# A minibinder for a Ruegeria nuclear transport factor 2 family protein

A surface built mainly of β-strands poses a mixed chemical problem. At this site on a nuclear transport factor 2 family protein from Ruegeria, leucines and tryptophans lie among charged side chains, so a partner must cover nonpolar surface while leaving polar groups either paired or hydrated.

Target sequence: MFEKGATEMLFADALEKASSYAAAWSSNDPAQVAAHFAEDGAARLNSGKAIRGREAIASDYAAPFFRDFPGSSVLLHDFRLSGNHALFTGMLVGPGKRESSPVRLLGWEEWTLDDNGLIQLSLVWFDRDDHARQGGDTFS

Starting binder, 66 residues: QEKFSEVDELFWELFAIVMRKLGEKGNIKDFETFEKIFEKLEKYASKIKDFDDLDDFAEKILKELQ

The two are predicted to dock like this:
């Protein structure tokens, strides 16, 4: 009776969703990223205020990254699951705006998942100085 | 150590504390840092007996990475 209160996901299902999330970030379509969140889900970037709901996640989280780093992809590097919590680490890679300096930006997300395996809360981390150095303007 | 795995609750709690502290510092340079963190977490996981020690272990892990 002393298992955790949250519904545990099967690891294979969670990893498939993580792979799908990386593919969404490689699609350059903000709506595909937002679809991985619960309808009332939220993202917080570097301890910032909550970006709540799929519309805001598309417009205020995903779209700015696609604008700053056109043609980029996200490579899933590491994924760990514990109950309904997960860590997704990745690297955003791309040609950069002028292709003279390829972009390689490290980041990760700490997820709290809902019962359907959608992201209820993502704590997003990336180095703001590295983001700005590589041509990112939106969050600096 | 497998990059795609399940972890138990105490390991996760220590891991989450470490990663949040790392993110707040903003000094992540490469994925080798994550590899070292996971190696140290495994080393200290056998010593975690309850939740009272987690912040101390997290601080120790981060200091050893510097």
């Amino acid at each position: 009776m002393f298992e955790k209160g949250a519904t545990e996901m099967l690891f294979a299902d969670a990893l498939e969703k993580a792979s799908s999330y990386a593919a969404a970030w490689s699609s350059n379509d903000p709506a595909q990223v937002a679809a991985h969140f619960a309808e009332d889900g939220a993202a917080r970037l570097n301890s910032g205020k909550a970006i709540r709901g799929r519309e805001a996640i598309a417009s205020d989280y995903a779209a700015p990254f696609f604008r700053d780093f056109p043609g980029s992809s996200v490579l899933l590097h590491d994924f760990r699951l514990s109950g309904n919590h997960a860590l997704f680490t990745g690297m955003l890679v791309g040609p950069g705006k002028r292709e003279s300096s390829p972009v390689r930006l490290l980041g990760w997300e700490e997820w709290t998942l809902d019962d359907n395996g959608l992201i209820q809360l993502s704590l997003v981390w990336f180095d703001r100085d590295d983001h700005a150095r590589q041509g990112g303007d939106t969050f600096s | 150590q497998e990059k795609f795995s399940e972890v138990d609750e105490l390991f996760w709690e220590l891991f989450a504390i470490v990663m949040r502290k790392l993110g707040e510092k903003g000094n992540i340079k490469d994925f080798e840092t994550f590899e070292k963190i996971f190696e140290k977490l495994e080393k200290y996981a056998s010593k975690i007996k309850d939740f009272d020690d987690l912040d101390d272990f997290a601080e120790k892990i981060l200091k050893e990475l510097q």

All structures and binding outcomes here are computed, and none is measured.

Initially, the binder's short strand pairs with the backbone of target F79 and L81. Its first helix crosses target L87, W108 and E110, while its second lies against target H77, T89, M91 and L106. Each variant is compared with the baseline, the best design so far. Residues belong to the binder unless marked as the target's.

## S5Q, W12L and A16V

With S5Q in the strand and W12L and A16V in the first helix, the variant scores below the baseline. Q5 preserves the strand pairing, and V16 reaches target H85 and E110. Leucine at position 12 keeps target S82 and H85 but gives up A86, L87 and E110. Reduced coverage may contribute, although no substitution is isolated.

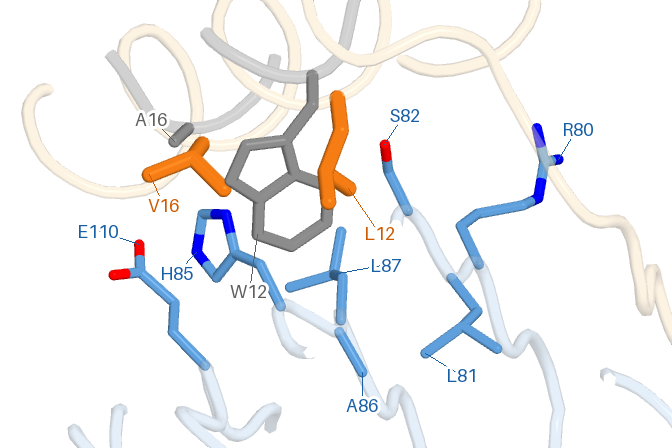
W12L and A16V near target H85, L87 and E110, with old side chains gray, new ones orange and target residues blue. Throughout, dashed lines are the polar contacts of just the one model drawn; the text follows the consensus of the predictions, so the two can differ.

## D8S, F31Y and E35I

Together, D8S, F31Y and E35I come out far behind in the prediction. The variant cannot be placed reliably on the target. In the baseline, loop residue D8 and second-helix E35 make little or no contact, whereas F31 nestles against target H77, T89, G90, M91 and L106. A tyrosine hydroxyl may be hard to accommodate there.

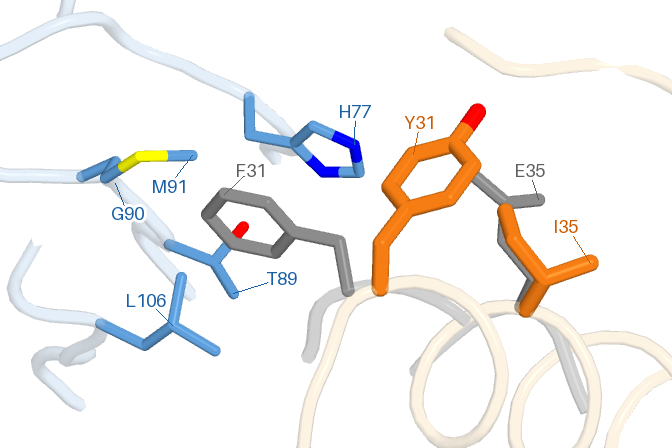
F31Y and E35I, superimposed on the baseline pose beside target H77, T89 and M91.

## F4L, N27Y, D30W and F31N

The variant bearing F4L, N27Y, D30W and F31N is expected to be a much weaker binder. No dependable complex emerges. It removes two well-packed rings, F31 and the strand's F4, which lies against target L15 and L76 through F79, and it enlarges two peripheral loop residues. Lost aromatic packing is a plausible cause.

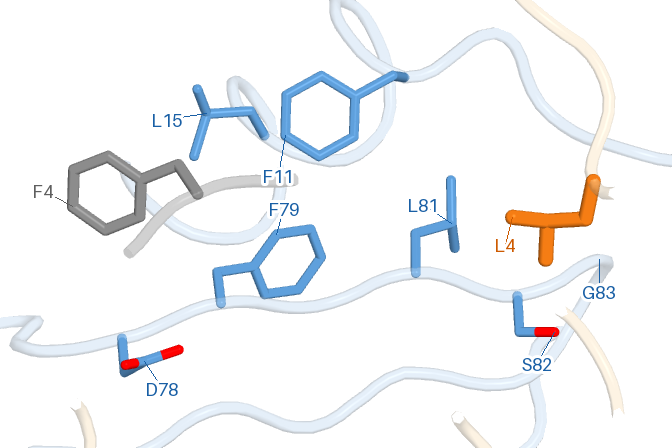
F4L overlaid on the baseline pose, near target F11, L15 and F79.

## Q1R, K3I and V7A

Substituting Q1R, K3I and V7A on either side of the strand gives a variant far inferior by the score. Backbone pairing survives, but I3 loses the lysine's packing against target H77 and D78 and its backbone hydrogen bond to target R80. A7 drops the bond to target S82, and R1 finds no lasting partner. Strand pairing alone appears insufficient.

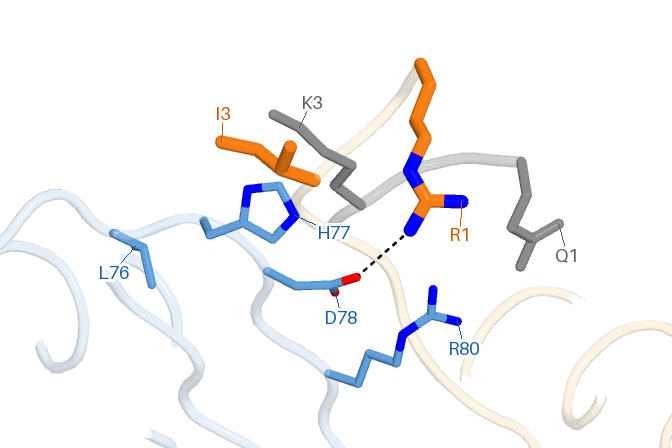
K3I and Q1R beside target H77, D78 and R80.

## K3R, F31M and E35D

The combination of K3R, F31M and E35D scores about level with the baseline and is not retained. R3 adds a hydrogen bond to the backbone of target H77. Flexible M31 holds target H77, M91 and L106 but releases T89 and G90, while D35 approaches the like charge of target D78. Gains and losses may cancel.

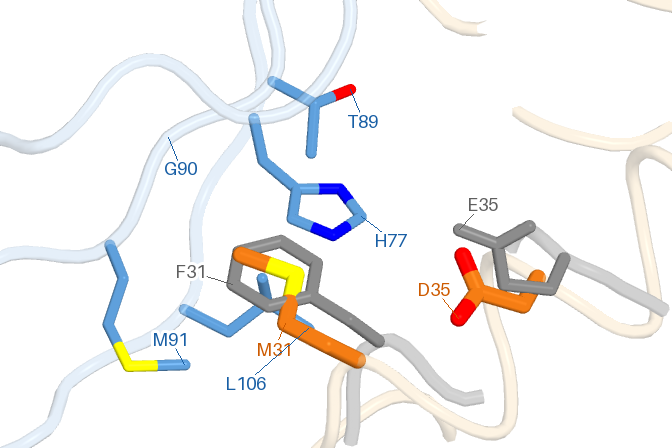
F31M and E35D with target H77, M91 and L106.

## Q1H, E2F and A16R

A variant with Q1H, E2F and A16R underperforms badly in silico. R16 forms a salt bridge with target E110 and a hydrogen bond to target H85, but the binder shifts. Positions 2 and 3 lose their backbone bonds to target R80, and K3 unpairs from target F79. The new ion pair apparently cannot compensate for a loosened N-terminus.

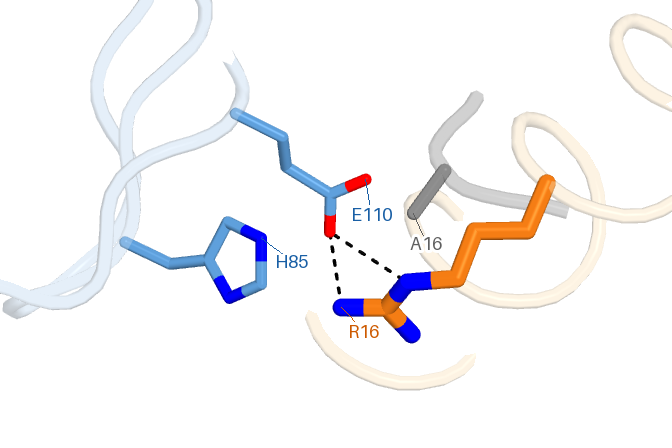
A16R beside target H85 and E110.

## I28L, F31L and F34V

With I28L, F31L and F34V, the design is expected to be a weaker binder. In the loop, L28 still meets target L106 and W108. In the second helix, L31 loses target T89 and G90, and V34 only grazes the sheet where phenylalanine rests on target T89 and W108. Shrinking both rings probably leaves this patch underfilled.

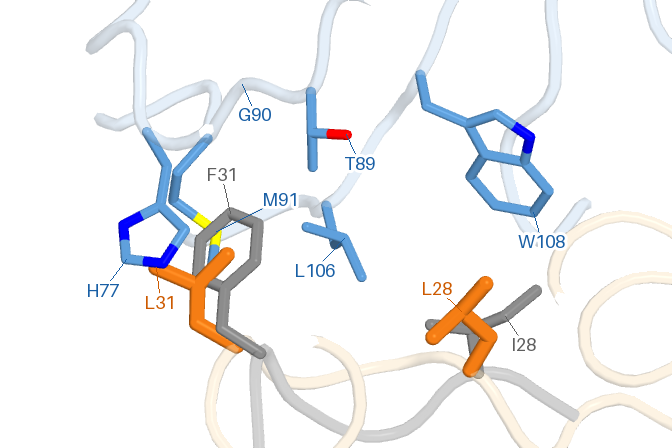
F31L and I28L near target M91, L106 and W108.

## F4M, S5A and R20Y

The F4M, S5A and R20Y variant scores far below the baseline. M4 retains target L15, L76 and F79 but loses H77 and D78. Alanine lacks the hydroxyl that bonds to target R80. In the first helix, Y20 trades a salt bridge with target E110 for packing against target W108 and W125. Any of these losses could matter.

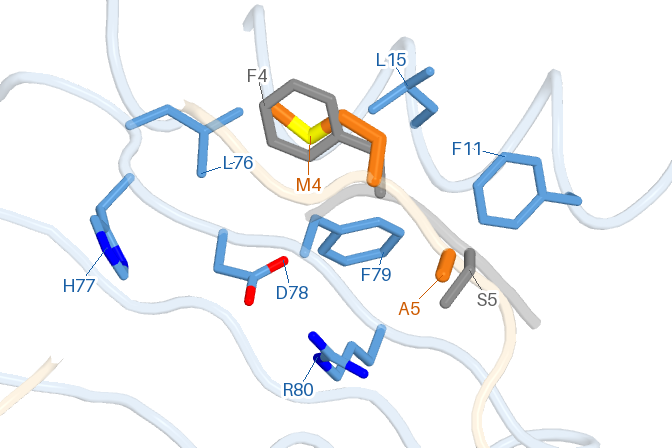
F4M and S5A with target L15, F79 and R80.

## R20I, E24L and F38R

Introducing R20I, E24L and F38R leaves the design far behind in the prediction. Its placement is uncertain, so only the baseline offers clues. Isoleucine cannot form the salt bridge to target E110, E24L alters a neighbor of target W125, and F38R puts a positive charge where the second helix meets target R80, possibly causing repulsion.

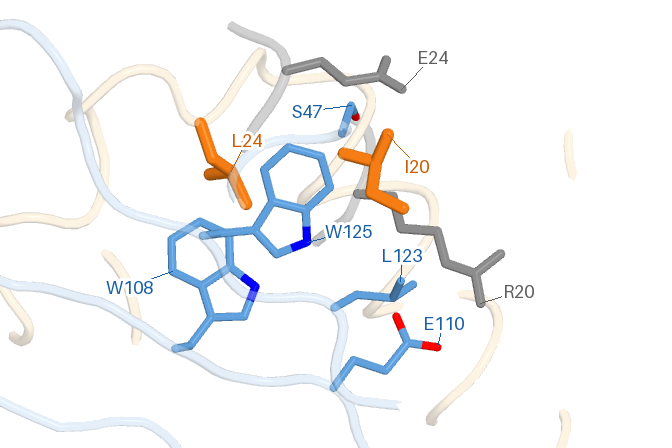
R20I and E24L mapped onto the baseline pose, near target W108, E110 and W125.

## E9Q, L22E, G23A and E35D

Carrying E9Q, L22E, G23A and E35D, the variant is inferior by the score. All four helical positions begin with little or no contact. A23 now meets target W125 and D35 hydrogen-bonds to target H77, but the binder moves, breaking backbone bonds from E2 to target R80 and from K3 to target F79. These losses may outweigh the gains.

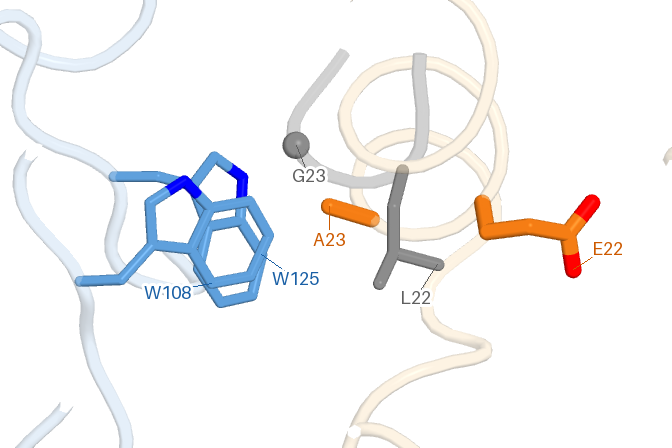
G23A and L22E beside target W108 and W125.

## F4Y, F15H and R20A

With F4Y, F15H and R20A, the variant underperforms heavily in silico. It has no trustworthy bound arrangement. The substitutions add polarity to rings lying against target L15 and L87, respectively, and remove the partner of target E110. Each is chemically suspect, but their effects cannot be separated.

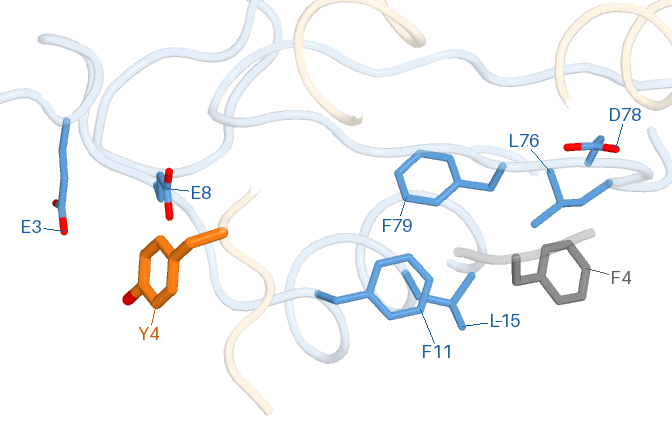
F4Y superimposed on the baseline pose, with target L15, L76 and F79.

## E2K, R20K and L22F

E2K, R20K and L22F together are expected to give a much weaker binder. K2 keeps the backbone bond to target R80, and F22 makes no persistent contact. K20 preserves the positive charge yet loses the salt bridge to target E110, suggesting that arginine's reach and forked guanidinium group matter.

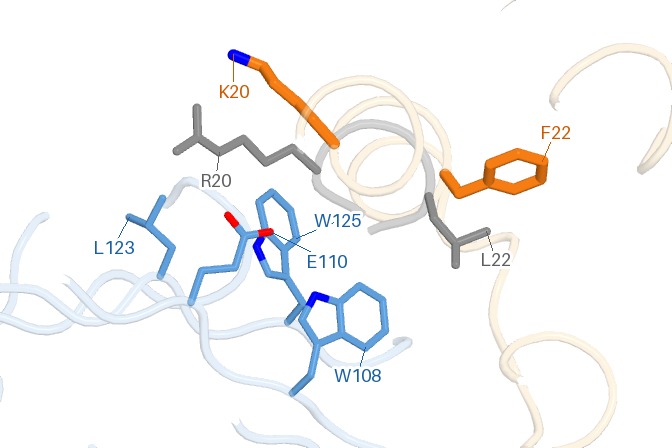
R20K and L22F near target W108, E110 and W125.

## D8S, W12L and G23H

The variant combining D8S, W12L and G23H outperforms the baseline in silico and replaces it. Where glycine hardly reaches the target, H23 extends from the first helix to target W108 and W125 and hydrogen-bonds to target N46 and the backbone of F126. Imidazole offers both a flat face and polar edges, which suits this mixed patch.

S8 remains marginal and L12 covers less than tryptophan, so H23 is the likeliest contributor. It is not isolated, however, and E9 also gains bonds to target S82.

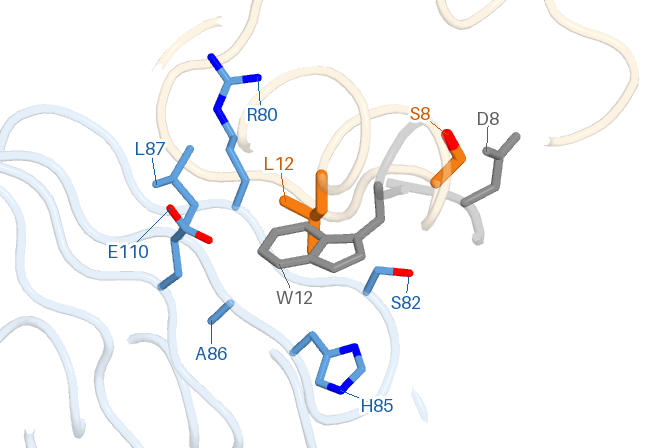
W12L and D8S beside target S82, H85 and L87.

## S5Q, M19L and F34V

Adding S5Q, M19L and F34V yields a variant that scores far below the new baseline. Q5 hydrogen-bonds to target R80, and first-helix L19 adds target L87 while keeping W108. V34, however, loses target T89 and W108 and only brushes L106. Poor packing beneath the second helix may dominate.

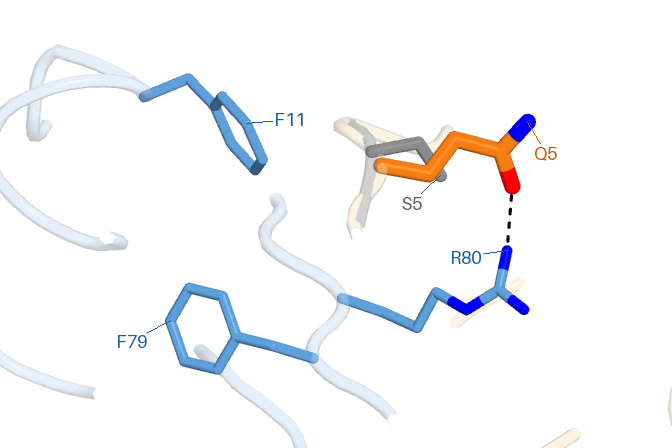
S5Q with target F11, F79 and R80.

## A16V, M19L, F31P and E35D

With A16V, M19L, F31P and E35D, the variant comes out ahead in the prediction and becomes the baseline. V16 rests against target E110, and L19 spans target L87 and W108. Proline, often tolerated at the start of a helix, gives up target G90 but keeps H77, M91 and L106. Both its backbone and D35 hydrogen-bond to target H77. These gains may jointly offset placing D35 near negatively charged target D78.

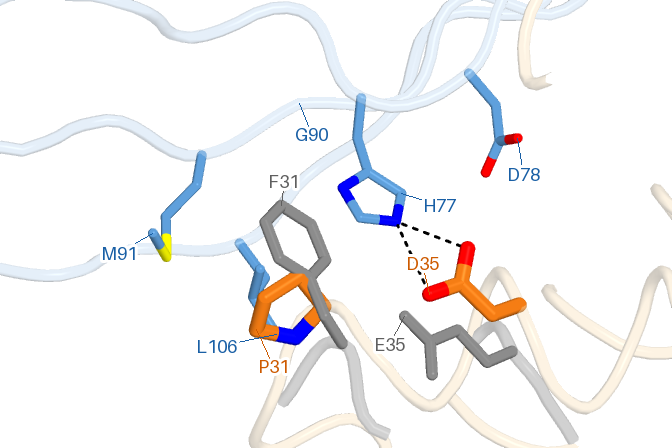
F31P and E35D near target H77, D78 and M91.

## E6D, F34L and D35E

The E6D, F34L and D35E variant is far inferior by the score. In the strand, shorter D6 keeps target F11 but loses L81. Target H77 loses its packing with L34 and its hydrogen bonds from both P31 and position 35. Although E35 avoids the close approach to target D78, the disrupted hydrogen bonding may cost more.

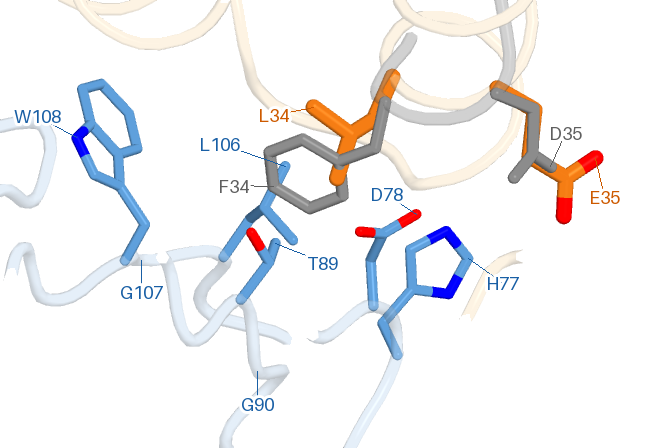
F34L and D35E beside target H77, D78 and T89.

## E6S, S8A and G26F

Combining E6S, S8A and G26F is expected to weaken binding greatly. No reliable placement is found. Serine shortens a side chain that lies along target F11 and L81, and phenylalanine may restrict a loop that relies on glycine's flexibility. Positions 8 and 26 scarcely meet the target, and the contacts leave the cause unresolved.

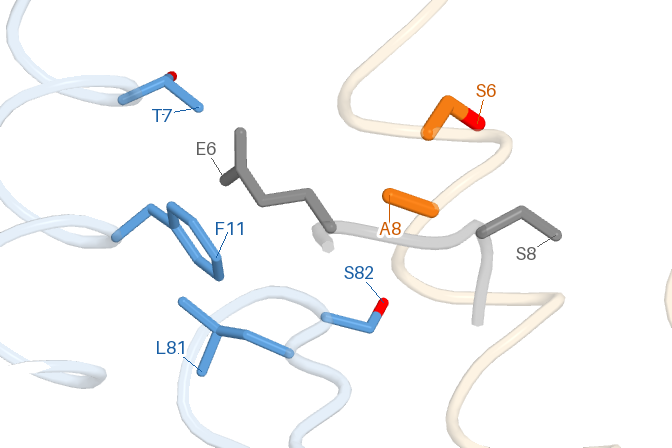
E6S and S8A overlaid on the baseline pose, near target F11, L81 and S82.

## S5Q, F34V and K47E

The variant with S5Q, F34V and K47E scores above the baseline and is retained. Q5 preserves serine's bonds, E47 in the second helix has no stable target contact, and K29 newly meets target D130. V34 keeps phenylalanine's contacts with target H77, T89 and L106 and adds D78.

Valine hardly engages the target in the earlier F34V variants. Neighboring P31 and D35 may now seat the helix so that a smaller side chain fits, although a contribution from S5Q or K47E cannot be excluded.

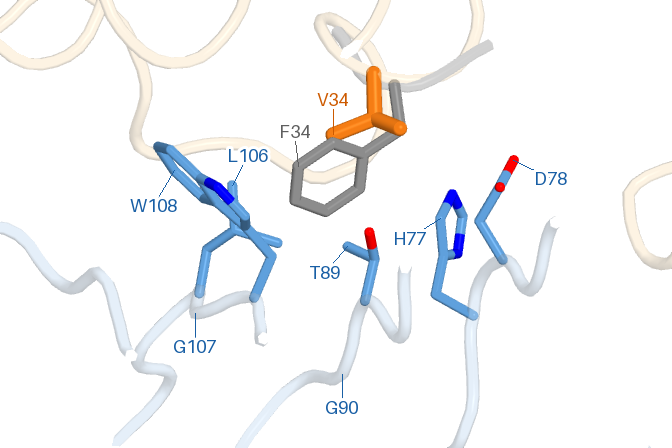
F34V among target H77, D78, T89 and L106.

## The resulting design and the site's preferences

The best design carries S5Q, D8S, W12L, A16V, M19L, G23H, F31P, F34V, E35D and K47E. It scores far above the start, and its interface is predicted with confidence.

Final sequence: QEKFQEVSELFLELFVIVLRKLHEKGNIKDPETVDKIFEKLEKYASEIKDFDDLDDFAEKILKELQ

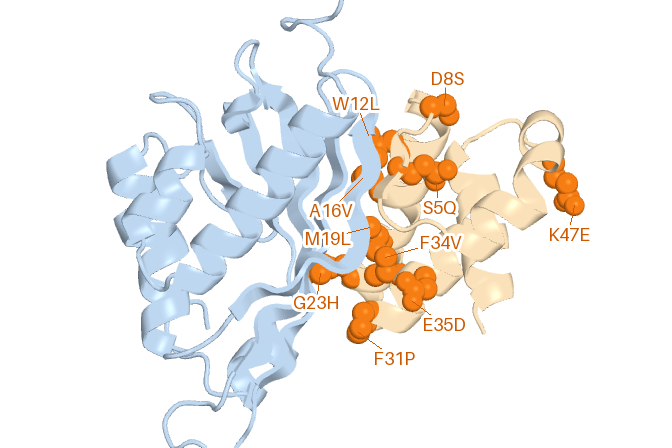
The final complex, with the target pale blue, the binder pale orange and side chains that differ from the start as orange spheres.

The predictions favor a binder whose backbone at positions 3, 5 and 7 pairs with target F79 and L81, with phenylalanine at 4 and serine or glutamine at 5. Along the first helix, they favor nonpolar side chains at 12, 15, 16 and 19 around target L87, arginine at 20 for target E110, and histidine at 23 beside target N46, W108 and W125. In the second helix, they favor P31, V34 and D35 as a group around target H77, with F38 against target R80.

The predictions disfavor variants that loosen the N-terminus, replace F4 or R20, or shrink position 34 without the accompanying P31 and D35. Even exchanges that conserve charge, such as R20K and D35E, can forfeit a bond. Because the substitutions come in groups, these preferences are inferences, best applied to neighboring residues together.